Student: What is the target, and how does the starting design sit on it?

Tutor: It is a THUMP domain-containing protein from a Candidatus Lokiarchaeota archaeon, possibly just one domain. Every structure and outcome here comes from a computational prediction, with no laboratory measurement behind it.

Student: Here is the target: MNANRPLYVAKWSGRIKPYLRVESFSVENAIEDVLARISQDDEGSLKIYKVNLISGDRKLVKRILILTELFLTEREEKAIVHQKF

And the starting design, a 94-residue helical minibinder: MSKVEKAKLMGNVTRKLLKEGIFDPEELVDKAMEEGKDEVGGEIILEILKYVLERYIEMLENADNIDEEDDKEFVRDVLTKSIEIIEKRIKELQ

Modelled complex:
């Protein structure tokens, strides 16, 4: 029974694919699912929210800036990127 | 292989590292350099780092175009940290 597993929602905003939403039970799987669905040439930001399944409340727990070259991330509680590249 | 193509190979390594739960910019750069060195050699890694440095500096200069202040601060902070790391690694390789 998985009733107490955290749910994560990942929202992608990118230059090539403007929007993608995936759900997963781990941050790493959410990242993998997004990366599998965007082009290798895409660039943008990924925001990952932890969802309380009972209340529906969402908390931003990870922001990732994804670029085509050596790229960058910060852990949690950083500003969100809405820039198009 | 061109610098652009080699830099994209390094980006693929970095994307793999993200899937493994590695998010720290210094750790990402170091691991990408280590994996890339095995693939392309140390001299080429220096060339790639110089190219990426130029790209990141340009992106930092263009960050003023970001409308939302929290997003602007995030991008500036992340790029500034990564530029410092890459500059340091370039000095170590020269």

Tutor: The binder's first helix lies against the target's Leu35 and the loop from Ser39 to Asp42. Its third and fourth helices meet the largely hydrophobic stretch from target Arg63 to Glu74, and a binder loop reaches target Ile31. This design is the first parent, the best so far, against which a candidate is compared.

Student: What does Asp71Trp/Phe74Arg do? In the fourth helix, Asp71 has no steady contact, while Phe74 rests on the target's Arg63, Ile64, Leu65 and Glu74.

Tutor: It ranks worse, with no reliable placement on the target. Putting a charge where a ring covered hydrophobic residues is a plausible cause, though the bulky tryptophan may contribute.

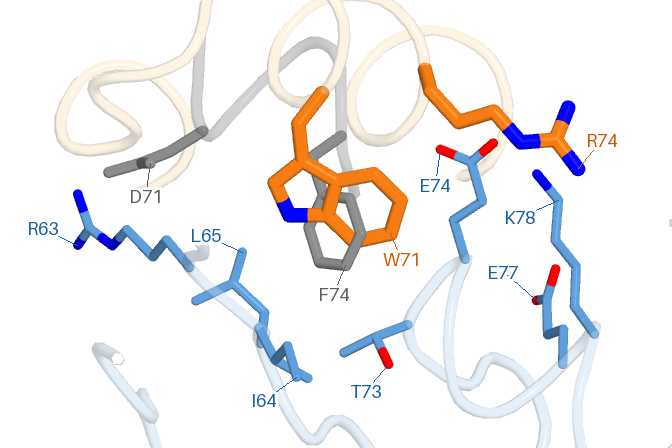
Asp71Trp/Phe74Arg near target Arg63, Ile64 and Leu65, with old side chains gray, new ones orange and target residues blue. Each close-up shows one of several predicted models, with close polar atoms joined by dashes; the text counts only contacts that most of the models share.

Student: And Lys3Ile, early in the first helix, where lysine makes no lasting contact?

Tutor: This candidate scores above the parent and replaces it. Ile3 stays clear of the target too, so the contacts don't explain the gain.

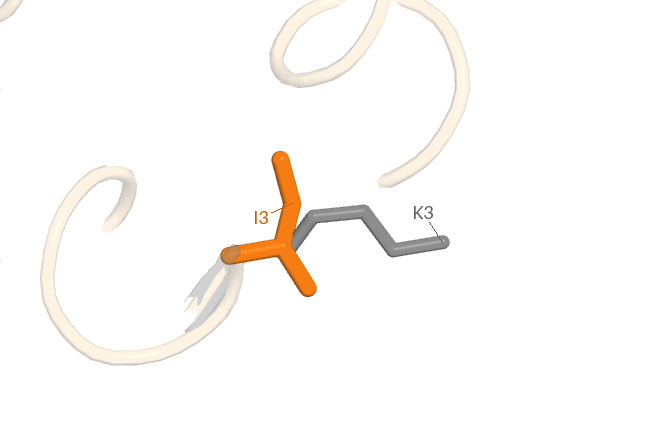
Lys3Ile, with no target residue close enough to draw.

Student: What about Arg15Glu? This first-helix arginine lies on target Leu35 and Gln40 and hydrogen-bonds to the backbone of Ser39, Gln40 and Asp42.

Tutor: It is predicted to bind far worse, and its position becomes uncertain. Glutamate cannot donate hydrogen bonds to backbone carbonyls, and it brings negative charge toward an acidic loop, both likely penalties.

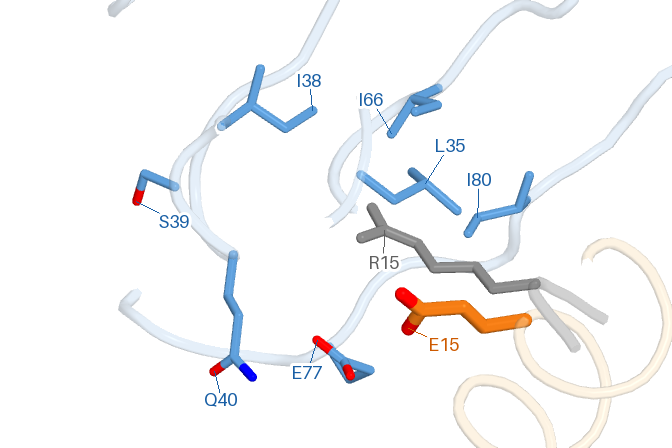
Arg15Glu beside target Leu35, Ser39 and Gln40.

Student: Ile48Ala/Ile86Val changes the third and fourth helices, at positions without steady target contact. How does it fare?

Tutor: It scores below the parent. Neither new residue reaches the target, but the binder shifts, and its Arg55 gains a salt bridge to target Glu43. Smaller side chains may loosen the binder's own packing.

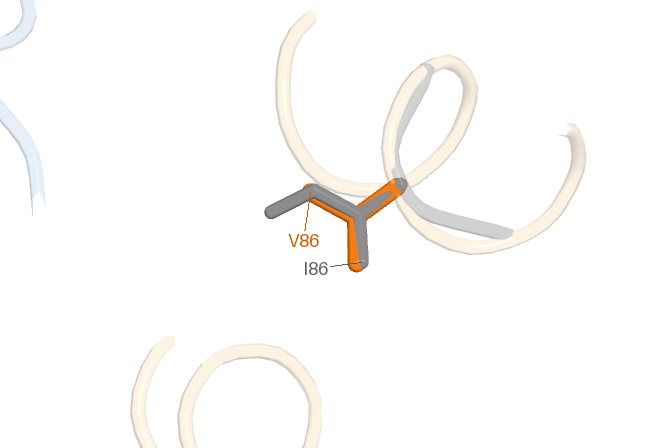
Ile86Val, with no target residue near enough to show.

Student: And Arg55Trp, in the third helix? In this parent the arginine holds no steady contact.

Tutor: That is a predicted loss. Tryptophan only grazes target Glu69, and binder Lys19 comes away from target Glu32. A neutral ring probably suits these acidic surroundings less than a flexible positive side chain.

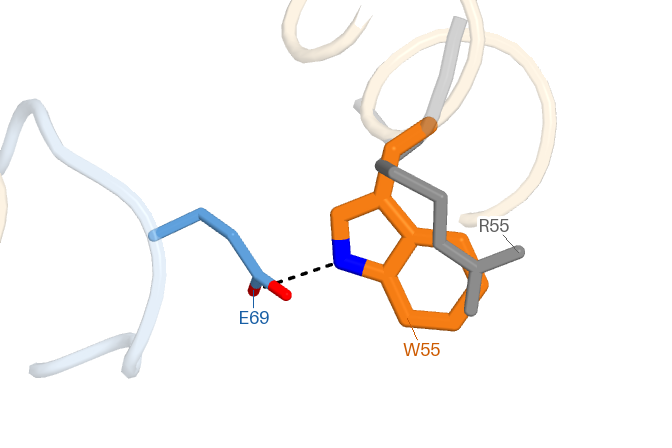
Arg55Trp next to target Glu69.

Student: Glu5Arg reverses a charge in the first helix, at a position with no regular target partner. What happens?

Tutor: The ranking is about level, so the parent stays. Arg5 finds no partner either, although binder Leu49 and Val52 now meet target Phe71.

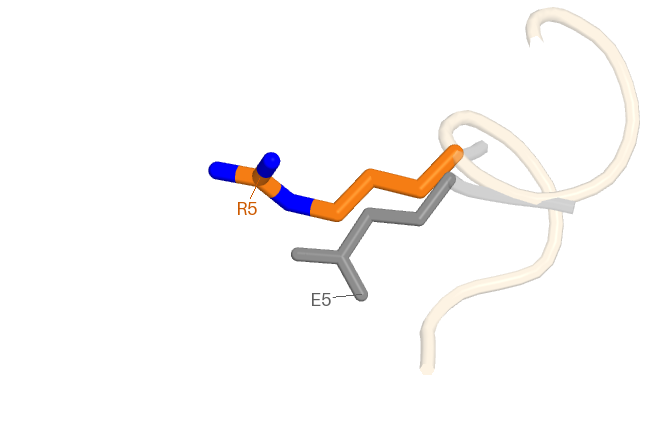
Glu5Arg, with no target residue within drawing range.

Student: What of Arg15Ile, at the arginine that touches target Leu35 and bonds to the loop's backbone?

Tutor: It ranks far worse, without a dependable binding arrangement. Isoleucine is hydrophobic and uncharged, so glutamate's charge was probably not the whole problem. Both swaps remove arginine's reach and hydrogen-bond donors.

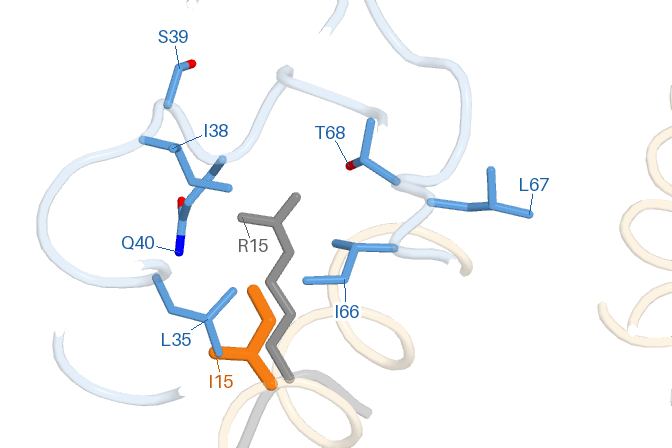
Arg15Ile near target Leu35, Ser39 and Gln40.

Student: How about Asn12Leu/Leu18Ile, both in the first helix? Asn12 brushes target Gln40, and Leu18 sits against target Ile64.

Tutor: There is essentially no predicted change, and the parent is kept. Leu12 settles on Gln40, Ile18 still meets Ile64, and binder Tyr51 gains a hydrogen bond to target Glu69. Extra contacts need not improve a ranking.

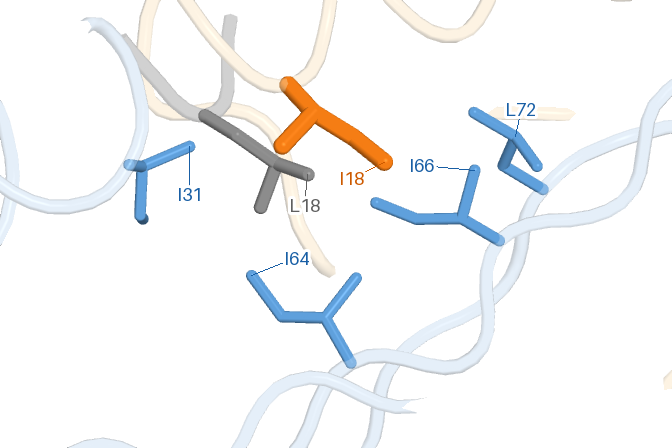
Leu18Ile among target Ile31, Ile64, Ile66 and Leu72.

Student: And Glu5Asp, shortening that glutamate with no target partner?

Tutor: It scores about the same and is not adopted. Asp5 remains out of contact, while binder Tyr51 again bonds to target Glu69. Position 5 seems tolerant of either charge.

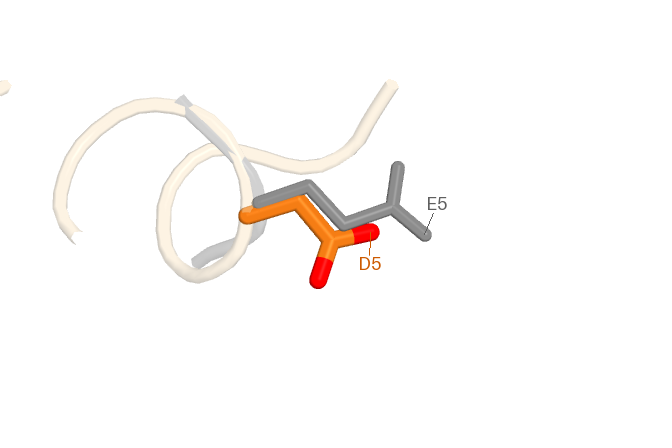
Glu5Asp, with no target residue close enough to appear.

Student: What about Glu5Asp/Leu18Asn, which also replaces the leucine against target Ile64?

Tutor: The pair ranks worse. Asn18 merely skims target Leu35, and binder Arg15, Lys19 and Phe23 lose their packing on target Leu35, Glu32 and Lys62, respectively. Since Glu5Asp alone is neutral, the likely cause is polar asparagine on a hydrophobic patch.

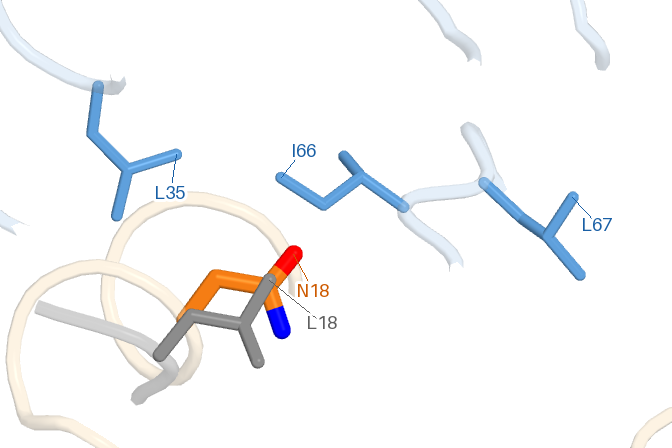
Leu18Asn near target Leu35, Ile66 and Leu67.

Student: Thr14Ser/Asp77Asn alters the first and fourth helices. Neither old residue touches the target steadily in this parent. What is the result?

Tutor: It is predicted to bind better and becomes the parent. Ser14 hydrogen-bonds to the backbone of target Leu70 and nestles against Phe71 and Leu72. Asn77 makes no steady contact, while binder Arg55 engages target Glu43 and Glu69. Serine's smaller size may allow a closer approach, but removing Asp77's charge could also help.

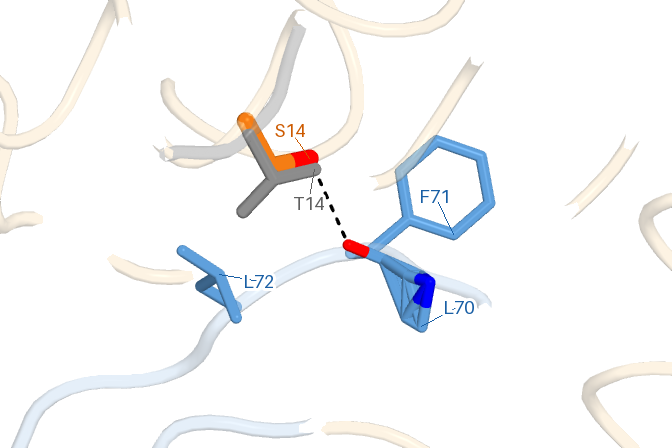
Thr14Ser beside target Leu70, Phe71 and Leu72.

Student: And Ala7Leu/Val52Leu/Arg55Gln? Ala7 lies on target Glu69, Val52 just reaches Glu69 and Phe71, and Arg55 forms salt bridges with Glu43 and Glu69.

Tutor: This is a large predicted loss, leaving no trustworthy pose. Glutamine cannot make those salt bridges, and the leucines may crowd Glu69. The individual effects cannot be separated.

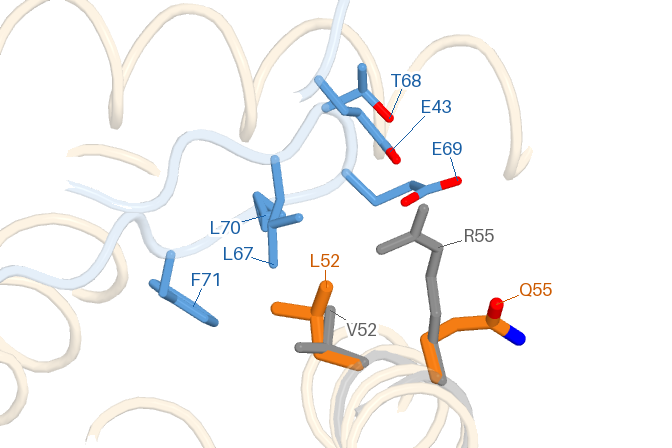
Val52Leu and Arg55Gln near target Glu43, Glu69 and Phe71.

Student: What does Gly21Tyr do? That glycine, in the loop after the first helix, lightly touches target Glu28.

Tutor: It scores far below the parent, and the binder has no convincing placement. The turn may need backbone angles that glycine adopts easily, or there may be no room for a ring.

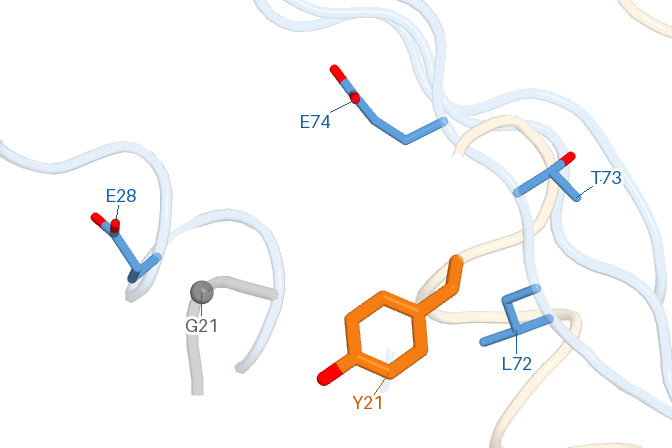
Gly21Tyr near target Glu28, Leu72 and Thr73.

Student: Tyr56Phe removes a hydroxyl in the third helix. The tyrosine leans on target Leu67 and hydrogen-bonds to the backbone of target Phe71. How does that go?

Tutor: It ranks better and is carried forward. Phe56 gives up the hydrogen bond but fits against target Leu67, Leu70 and Leu72. These leucines apparently favor a wholly nonpolar ring.

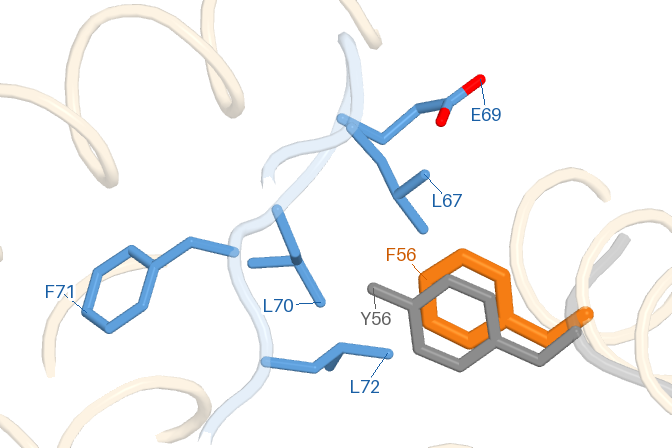
Tyr56Phe among target Leu67, Leu70 and Leu72.

Student: And Leu18Ile/Phe23Thr? Leu18 now contacts target Ile31, Leu35, Ile64, Ile66 and Phe71, while Phe23, in the loop, covers target Ile31, Lys62 and Thr73.

Tutor: The candidate ranks far worse. The binder shifts, Ile18 keeps only Ile64, and Thr23 hardly reaches Lys62 and Ile64. Losing the ring is a likely cause, since Leu18Ile appeared in a neutral pair earlier, but leucine's shape may matter more in this parent.

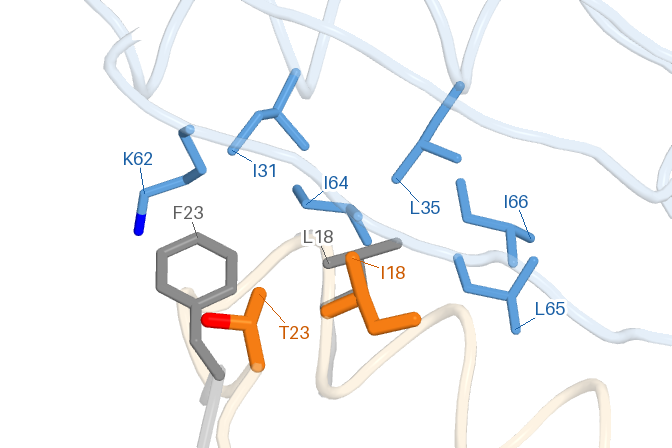
Leu18Ile/Phe23Thr near target Ile31, Leu35, Lys62 and Ile64.

Student: What about Asn12Ser/Arg15His/Phe74Leu? Asn12 grazes target Gln40, Arg15 holds the backbone of that same loop, and Phe74 spans target Arg63 to Leu65, Thr73 and Glu74.

Tutor: Predicted binding is far worse, with no well-defined pose. Histidine is probably too short to replace arginine, consistent with the other swaps at 15. Leucine also offers less surface than phenylalanine, so no single swap takes the blame.

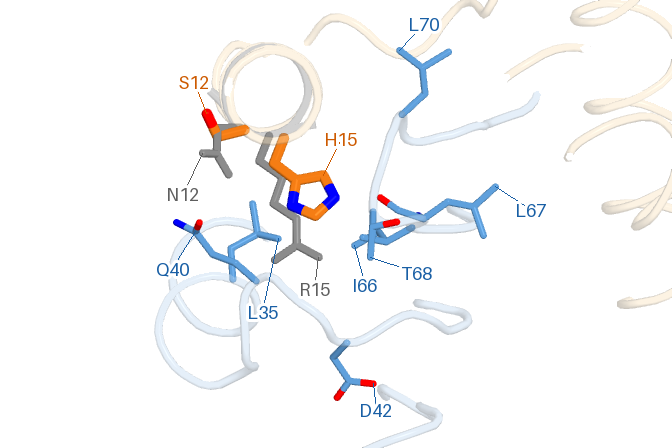
Asn12Ser and Arg15His near target Leu35, Gln40 and Asp42.

Student: And Met10Ile/Phe23Tyr/Val52Ile? Met10 skims target Glu69, Val52 rests on it, and Phe23 covers target Ile31, Lys62 and Thr73.

Tutor: This is a predicted gain, giving a new parent. Each new residue keeps its predecessor's partners. Binder Asn12 now lies against target Gln40, while binder Tyr51 leaves Glu69. The fit may be subtly better, but the contacts don't show which swap helps.

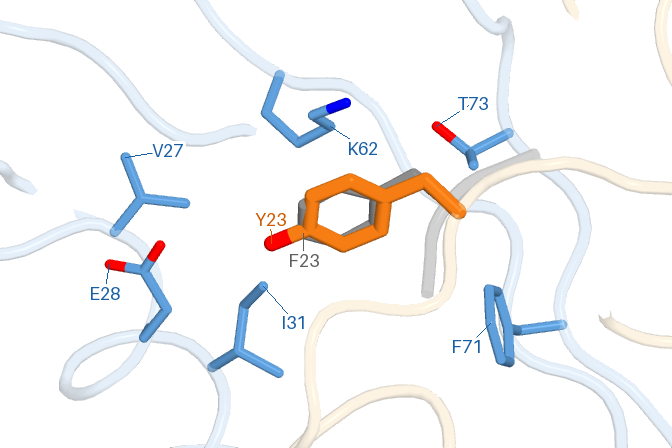
Phe23Tyr beside target Ile31, Lys62 and Thr73.

Student: What happens with Val29Tyr, in the second helix, where valine only just meets target Leu70?

Tutor: It scores below the parent. Tyr29 does press on Leu70, and binder Gly11 gains a backbone hydrogen bond with target Glu69, but binder Asn12 loses its packing on target Gln40. The larger ring may nudge the first helix out of its preferred position.

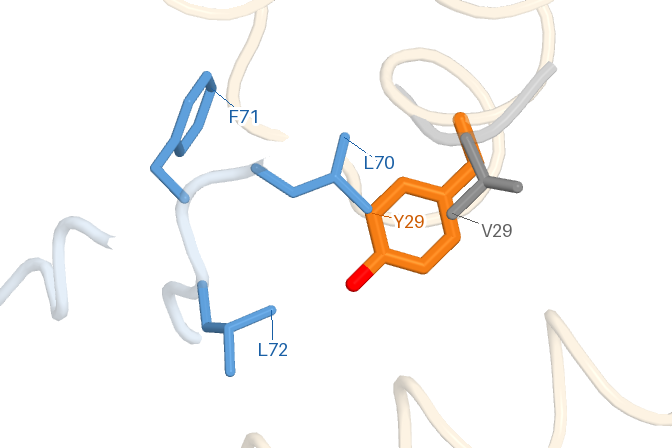
Val29Tyr near target Leu70, Phe71 and Leu72.

Student: Which design is best overall?

Tutor: The one carrying Lys3Ile/Met10Ile/Thr14Ser/Phe23Tyr/Val52Ile/Tyr56Phe/Asp77Asn. It ranks far better than the start, and its interface is predicted with confidence.

Its sequence is: MSIVEKAKLIGNVSRKLLKEGIYDPEELVDKAMEEGKDEVGGEIILEILKYILERFIEMLENADNIDEEDDKEFVRNVLTKSIEIIEKRIKELQ

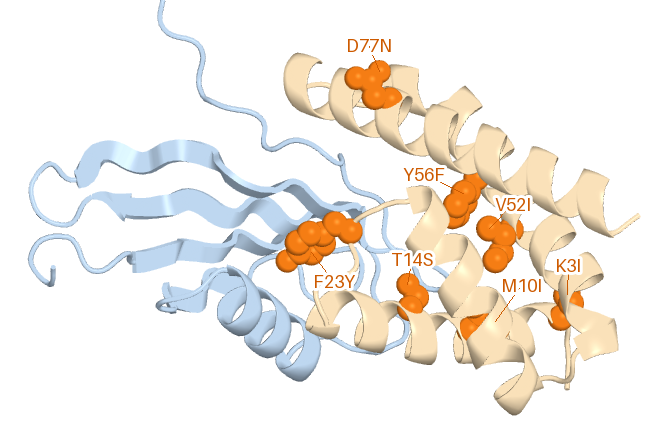
The final complex, with the target pale blue, the binder pale orange and the side chains that differ from the start as orange spheres.

Student: So what does this target want from a binder?

Tutor: The predictions favor a hydrophobic center with well-placed polar groups around it. Binder position 18 suits a branched hydrophobic residue such as leucine, against target Ile31, Leu35, Ile64 and Phe71. Position 23 suits an aromatic ring over target Ile31, Lys62 and Thr73, and position 56 prefers phenylalanine to tyrosine among the target's leucines. Phe74 covers the target's strand from Arg63 to Leu65, though it is never changed alone.

On the polar side, the clearest preference is for Arg15, bonding to the backbone of target Ser39, Gln40 and Asp42. The best design also has Arg55 between target Glu43 and Glu69, and a small Ser14, now bonded to the backbone of target Phe71. Further salt bridges join binder Lys8 to target Asp41, and binder Asp71 to target Lys47 and Arg63.

The predictions argue against replacing Arg15, putting asparagine at 18, or adding bulky rings at 21, 29 or 55. Candidates that remove the ring at 23 or 74, or trim Ile48 and Ile86 together, also rank worse. Throughout, the modelled benefit seems to depend more on side chains fitting their surroundings than on adding contacts.